# Designing a minibinder against the response regulator MprA

This site on MprA, a response regulator from Planctomycetaceae, poses a mixed chemical problem. Leucines, isoleucines, a methionine and tyrosines lie among charged and polar groups. A binder must cover the greasy surface while compensating any polar group that it cuts off from water.

Target sequence: MSSTTILIADDSRTIRTQVRRILVDEGFGTVEASSGVEALERIRECCPSAAVLDINMPELDGYGVCIELSRMGDPWNRLPIVFLTSMRSQALQTLGDELGAYLCKPVEPQSLLDALASVLPPHMKGTPQSI

Starting binder, 89 residues: SRRREIIIEFLEALEELRDKIAKGEDGIVSSSVGDIRFALEYKDGVYRVYLFEDGEWKEIKAENGEEIESLTDAKMVAAAHLAELLKQQ

The two are predicted to dock like this:
């Protein structure tokens, strides 16, 4: 049985817990990282279908992760990304068309799911299992 | 895509420009990616990014008007502006 696994990379345990809860409730699998370096390790190890990636992380920020994925080539340079940001900017939507969707904190469940749907192939979107 | 490649190269170039400014000192350094010419300035804890547009250097400012105090935020603001310019071409 395959499930769509999403990486959650943020140095805040509170944010990781909130995002994990939203994604698990929607039927996604999750893996977590607390830094950009750890995020790259999890990506190589687990091959997630997408990442929810904080921009402001210690040692290697979210853009640094994108640069490293680009250097790794296919399939890593095509990993769908939802960036978490505290900055609200209309220009970020255009940047999102090129790098990955942007989601402004605080994280709201439907906003997160809509952002993931915008970057994932249709067959990989989570479908709630009956509970 | 070609725009994604330019944006990634631009972000990497901004990192490299920061490394060219001596730690603890103010400085301004410039570079280019393709036809895009830009500069990174660090002065008194504030980052500024400039693009060369229409024959002059223009500062890329945060939409909220606040000073940019981290390289990560400078990269975000500048990359967003560049993405808009590339879309209009």

All structures and outcomes here are computed predictions, and none comes from an experiment.

The starting binder meets the target mainly through two helices. The first lies against target Tyr63, Ile67, Glu98 and Leu99, while the second reaches from target Ile55 and Asp61 across Met87 to Thr94 and Leu95. Each design below edits the best design so far, which at first is the starting binder.

1. S1N changes the binder's first residue, a serine that hydrogen-bonds to target Glu98. Carrying S1N, the binder forms a predicted interaction that about matches that of the starting design. Asn1 makes no lasting contact, which suggests that the hydrogen bond is worth little. The edit is not kept.

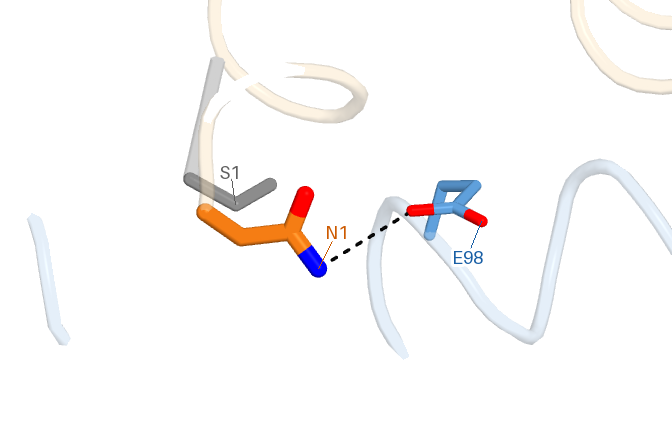
The S1N edit near target Glu98, with the old side chain in gray, the new one in orange and the target in blue. Each close-up shows one of several predicted models, with close polar atoms joined by dashes; some don't hold up in repeat predictions, and the text doesn't count them.

2. T72E and K87L alter the second helix, where Thr72 touches target Ile55 and hydrogen-bonds to Asp61, and Lys87 rests against target Thr94. Modelled with the target, this variant is seemingly a far weaker binder, and it is dropped. It cannot be placed reliably. Glu72 may be repelled by target Asp61, although the two edits' effects cannot be separated.

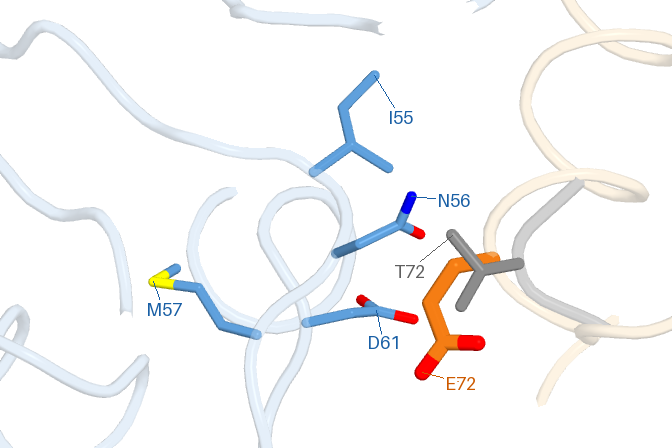
The T72E edit with target Ile55, Asn56, Met57 and Asp61.

3. A83L enlarges a second-helix alanine that sits against target Thr94 and Leu95. The binder bearing it is predicted to stick less well than the best design so far, so alanine stays. Leu83 keeps those neighbours and reaches target Glu98, but binder Ile7 loses target Leu95 and Glu98, and binder Glu84 loses target Ala91. The added bulk probably disturbs the surrounding fit.

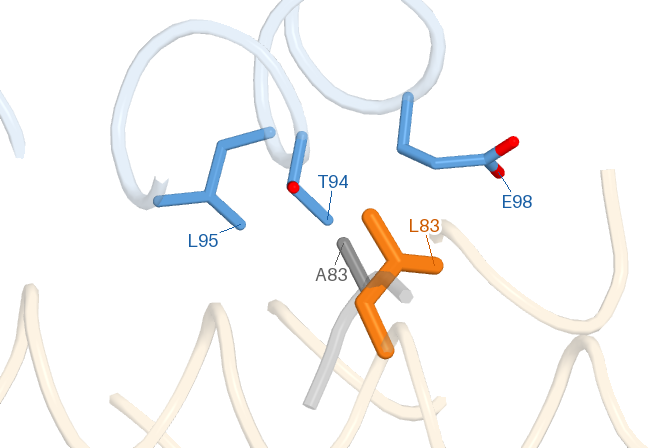
The A83L edit with target Thr94, Leu95 and Glu98.

4. E12M replaces a first-helix glutamate that touches target Ile67 and forms a salt bridge with Arg71, while T72Y replaces the threonine beside target Ile55 and Asp61. With both, the computed interaction is far weaker, and neither is kept. No dependable arrangement emerges. The lost charge pair, crowding by the tyrosine ring, or both could be responsible.

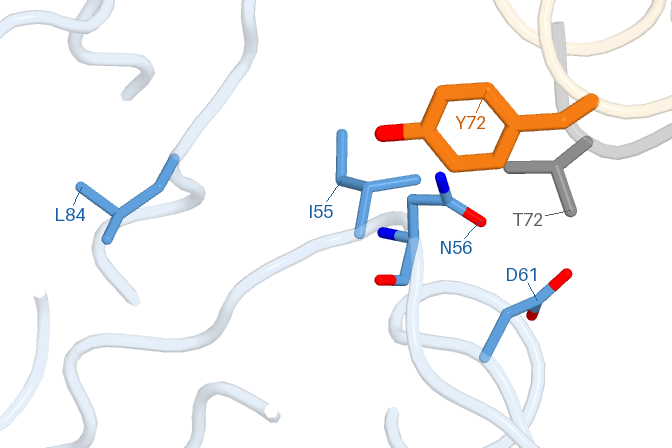
The T72Y edit with target Ile55, Asn56, Asp61 and Leu84.

5. R4N and M76I change one residue in each helix. Arg4 hydrogen-bonds to the target backbone at Asn77, Glu98 and Leu99, and Met76 nestles among target Ile55, Tyr63, Met87 and Leu92. The modelled variant appears to bind far more weakly and is set aside. Its position on the target is uncertain. Asparagine lacks arginine's reach and charge, and branched isoleucine is shaped unlike methionine, so either edit might be costly.

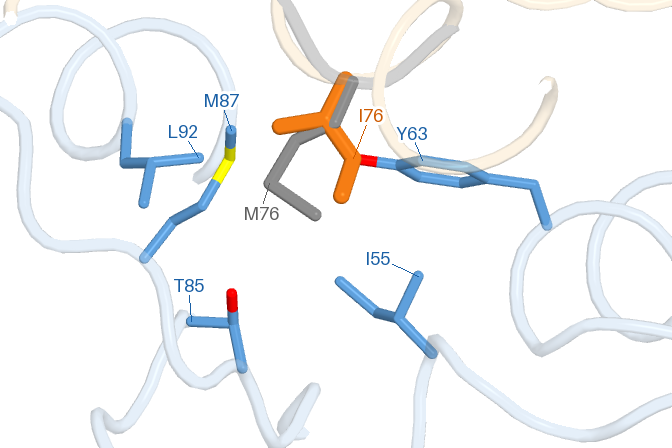
The M76I edit with target Ile55, Tyr63, Thr85, Met87 and Leu92.

6. R4K changes the same backbone-binding arginine, and E63Q changes a binder loop glutamate that hydrogen-bonds to target Ser89. This binder is expected to stick about as well as the best design so far, which remains in place. Gln63 keeps the hydrogen bond, Lys4 only grazes arginine's former partners, and binder Lys87 leaves target Thr94. Positive charge at position 4 may therefore matter more than the exact hydrogen bonds.

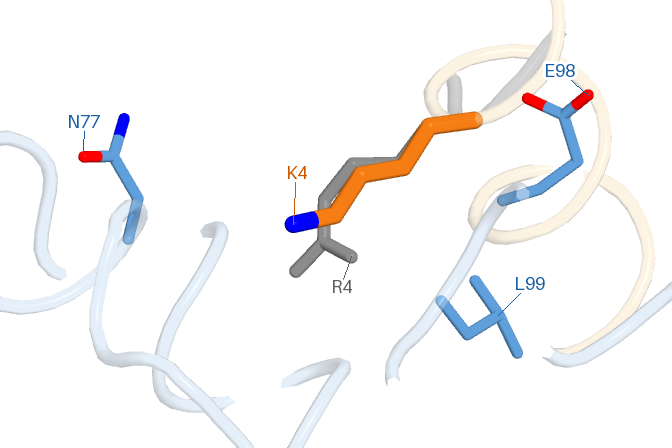
The R4K edit with target Asn77, Glu98 and Leu99.

7. M76W puts tryptophan in place of the methionine surrounded by target Ile55, Tyr63, Met87 and Leu92. Carrying it, the binder forms a far weaker predicted interaction, and the edit is discarded. The complex has no well-defined geometry. A rigid double ring is probably too large for a space that accepts a slender, flexible chain.

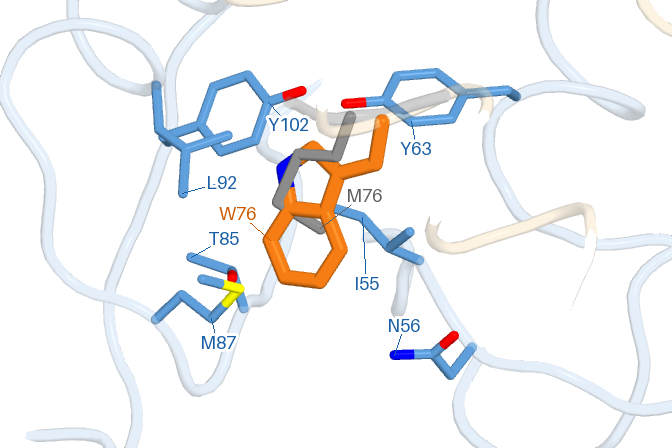
The M76W edit with target residues including Ile55, Tyr63, Met87, Leu92 and Tyr102.

8. R4L, on its own, replaces the arginine that binds the target backbone at Asn77, Glu98 and Leu99. In the model this variant seems a far weaker binder, so arginine stays. Its contacts cannot be read with confidence. Leucine offers neither charge nor side-chain hydrogen bonds, and since lysine is tolerated, the likely need is for a positive group near the target's backbone carbonyls and acidic Glu98.

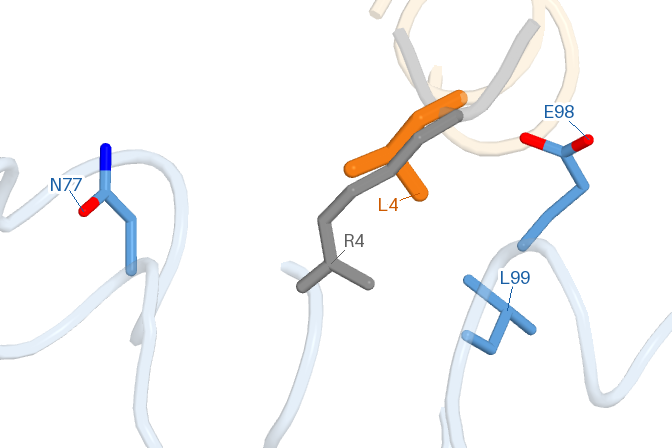
The R4L edit with target Asn77, Glu98 and Leu99.

9. E15K reverses the charge of a first-helix glutamate close to the likewise negative target Asp61, and A83S adds a hydroxyl to the alanine against target Thr94 and Leu95. The binder bearing both is predicted to stick less well, and the pair is dropped. No trustworthy placement explains the loss. Any relief of repulsion may be outweighed by serine, which favors helices and greasy neighbours less than alanine does, but Lys15 could also be unhelpful.

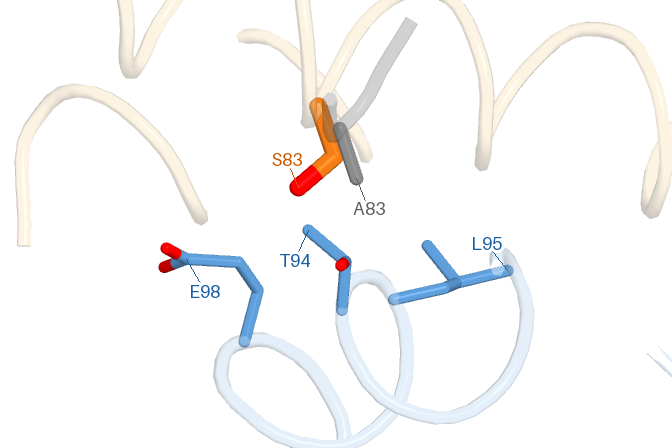
The A83S edit with target Thr94, Leu95 and Glu98.

10. K75F replaces a second-helix lysine that forms a salt bridge with target Asp61 and lies along Tyr63. The computed interaction is far weaker than that of the best design so far, and lysine is retained. The variant has no clear docking position. Phenylalanine cannot pair with aspartate, so it plausibly leaves that charge partly covered and without its partner.

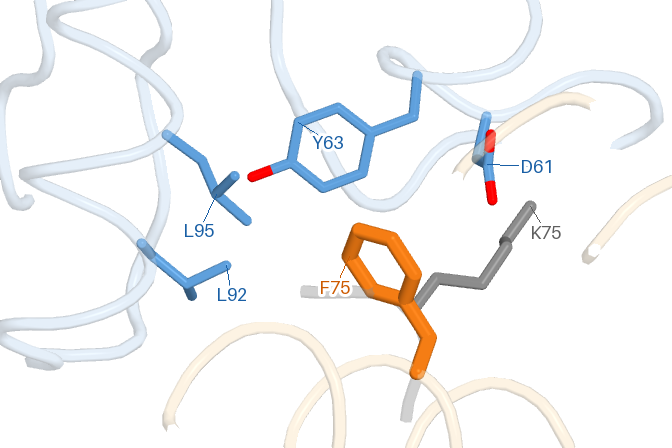
The K75F edit with target Asp61, Tyr63, Leu92 and Leu95.

11. L11Y swaps a first-helix leucine, in contact with target Tyr63, for tyrosine. Modelled in the complex, the variant looks a far weaker binder and is not kept. Its contacts are uncertain, but the longer ring and its polar tip may not fit where leucine does.

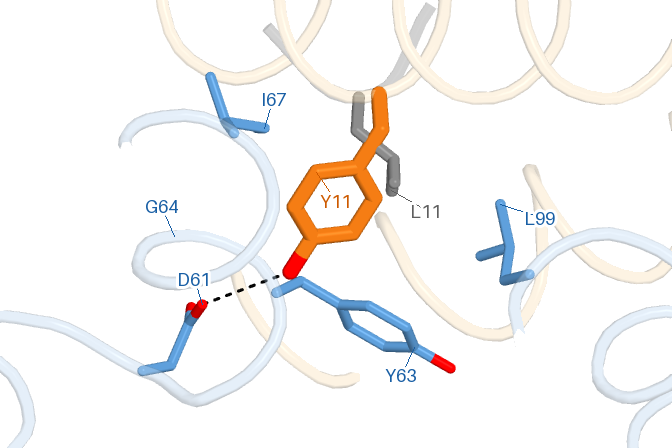
The L11Y edit with target Asp61, Tyr63, Gly64, Ile67 and Leu99.

12. L11A trims the same leucine beside target Tyr63 to a methyl group. This binder is expected to stick far less well, so leucine stays. Again there is no reliable placement. Alanine probably leaves a gap, and together with the tyrosine result this suggests a need for a medium-sized hydrophobic side chain.

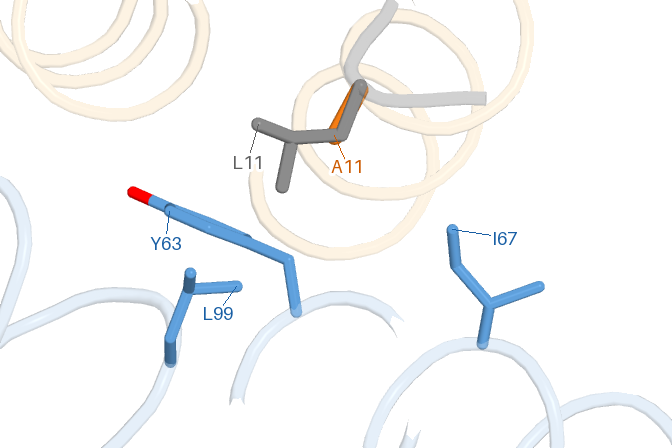
The L11A edit with target Tyr63, Ile67 and Leu99.

13. S1A removes the hydroxyl bonded to target Glu98, and A80R lengthens a second-helix alanine that touches target Ala91. With these edits the predicted interaction roughly matches that of the best design so far, and they are not adopted. Ala1 has no stable partner, while Arg80 touches target Ala91 and Leu92. Binder Asp73 gains target Met87, but binder Met76 and Glu84 lose target Ile55 and Ala91, respectively. The gains and losses may cancel.

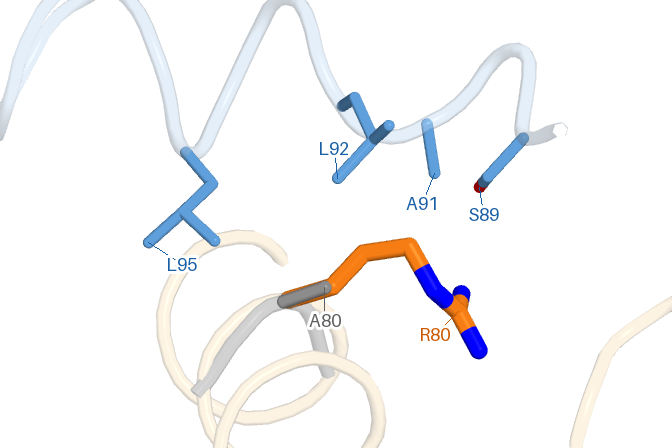
The A80R edit with target Ser89, Ala91, Leu92 and Leu95.

14. R4H replaces the backbone-binding arginine, and E84D shortens a second-helix glutamate that touches target Ala91 and hydrogen-bonds to Thr94. The modelled variant is seemingly a weaker binder and is left behind. How it sits is unclear. Histidine is mostly neutral, which fits the proposed need for charge at position 4, though aspartate's shorter reach may contribute.

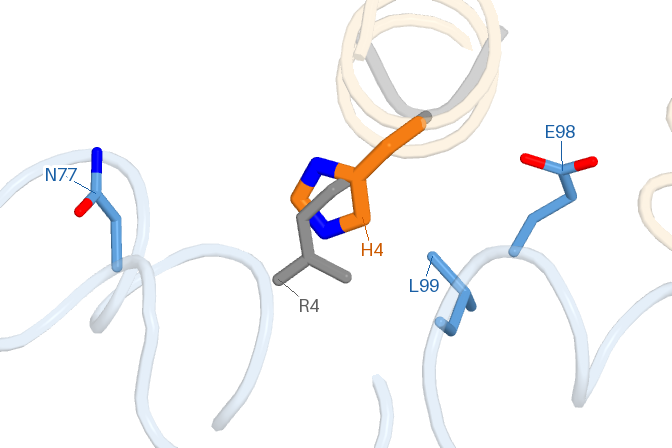
The R4H edit with target Asn77, Glu98 and Leu99.

15. E16H, in the first helix, and V29E, in the first strand, change residues that have no persistent contact with the target. The binder bearing them is predicted to stick better, and it becomes the best design so far. Neither new residue holds a contact either, so the interface does not explain the gain. An effect on the binder's own fold or charge distribution is possible, and neither edit can be credited alone.

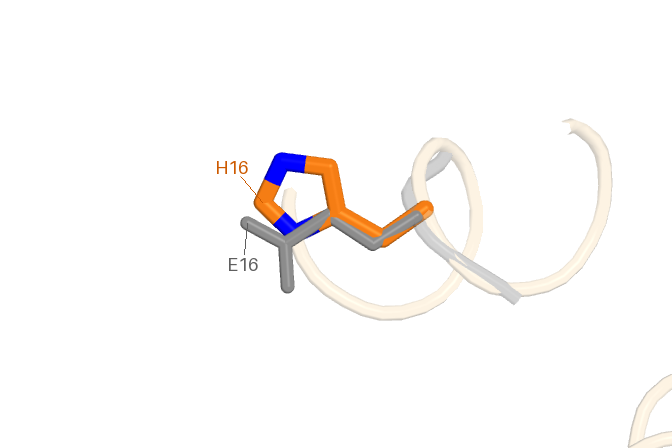
The E16H edit, with no target residue close enough to be drawn.

16. M76Q, added to E16H and V29E, puts an amide in place of the methionine among target Ile55, Tyr63, Met87 and Leu92. Carrying it, the binder forms a far stronger predicted interaction, and the edit is carried forward. Gln76 gives up target Ile55, stays against Tyr63, Met87 and Leu92, and hydrogen-bonds to Tyr63 and Thr85. Binder Leu11 also gains target Ile67. Unlike isoleucine or tryptophan, glutamine resembles methionine in length and flexibility, so it probably fills the same space while satisfying polar groups there.

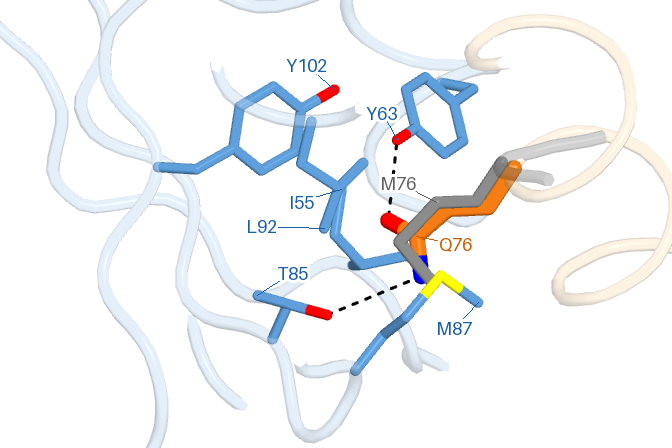
The M76Q edit with target Ile55, Tyr63, Thr85, Met87, Leu92 and Tyr102.

17. R3S removes a first-helix arginine that forms a salt bridge with target Glu98, and T72K replaces the threonine that touches target Ile55 and bonds to Asp61. As modelled, this variant binds far more weakly than the best design so far, and it is rejected. Ser3 scarcely reaches Glu98, and Lys72 lies against target Ile55 and Asn56 without engaging Asp61. Binder Leu11 loses target Ile67, and binder Lys75 loses target Tyr63. Either edit could account for the result, and a nearby opposite charge evidently does not guarantee a salt bridge.

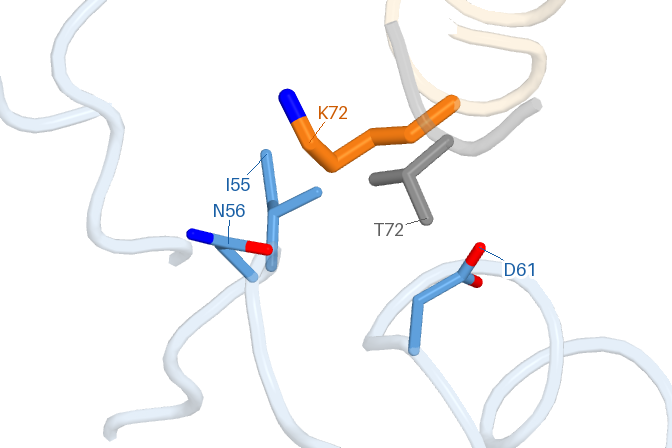
The T72K edit with target Ile55, Asn56 and Asp61.

18. E12D shortens the glutamate that meets target Ile67 and Arg71, and E15Y replaces the glutamate near target Asp61. The binder bearing both is expected to stick less well than the best design so far, so neither is kept. Asp12 preserves the packing and the salt bridge, Tyr15 finds no steady partner, and binder Lys75 loses target Tyr63. That loss may reflect a small shift of the interface, which either edit could cause.

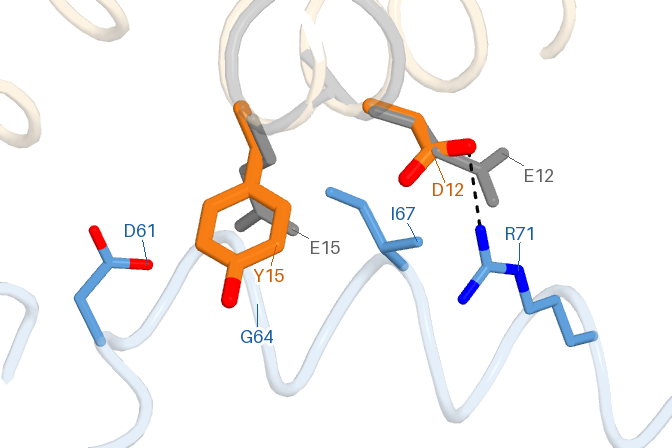
The E12D and E15Y edits with target Asp61, Gly64, Ile67 and Arg71.

The best design overall is design 16, which carries E16H, V29E and M76Q. Its interface is modelled with confidence, and it is predicted to bind far more strongly than the starting binder.

Final sequence: SRRREIIIEFLEALEHLRDKIAKGEDGIESSSVGDIRFALEYKDGVYRVYLFEDGEWKEIKAENGEEIESLTDAKQVAAAHLAELLKQQ

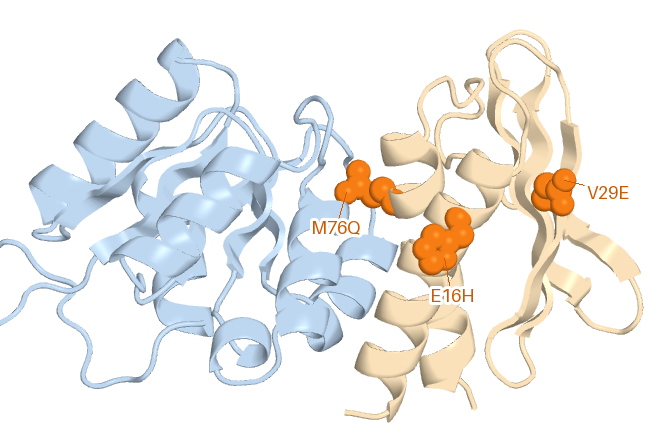
The whole final complex, with the target in pale blue, the binder in pale orange and the side chains changed by E16H, V29E and M76Q as orange spheres.

Against this target, the predictions favor a closely fitted hydrophobic face with well-placed polar groups. The clearest preference is at binder position 76, where glutamine fits among greasy side chains and hydrogen-bonds to target Tyr63 and Thr85. Single edits also support a medium-sized leucine at 11, a small alanine at 83, a lysine at 75 to pair with target Asp61, and arginine at 4, where lysine also seems acceptable. Binder Ile7 and Ile8 cover the patch around target Leu99, though no edit tests them.

Evidence from paired edits is less certain. It favors keeping binder Thr72, Arg3 and Glu12, which meet target Asp61, Glu98 and Arg71, respectively, and taking His16 and Glu29 together. Binder positions 1, 63 and 80 appear tolerant of the changes tried, and neither design that removes the like charge at Glu15 brings a gain. The predictions argue against aromatic bulk at 11, 75 or 76, a cavity at 11, leucine's extra volume at 83, and loss of the positive charge at 4.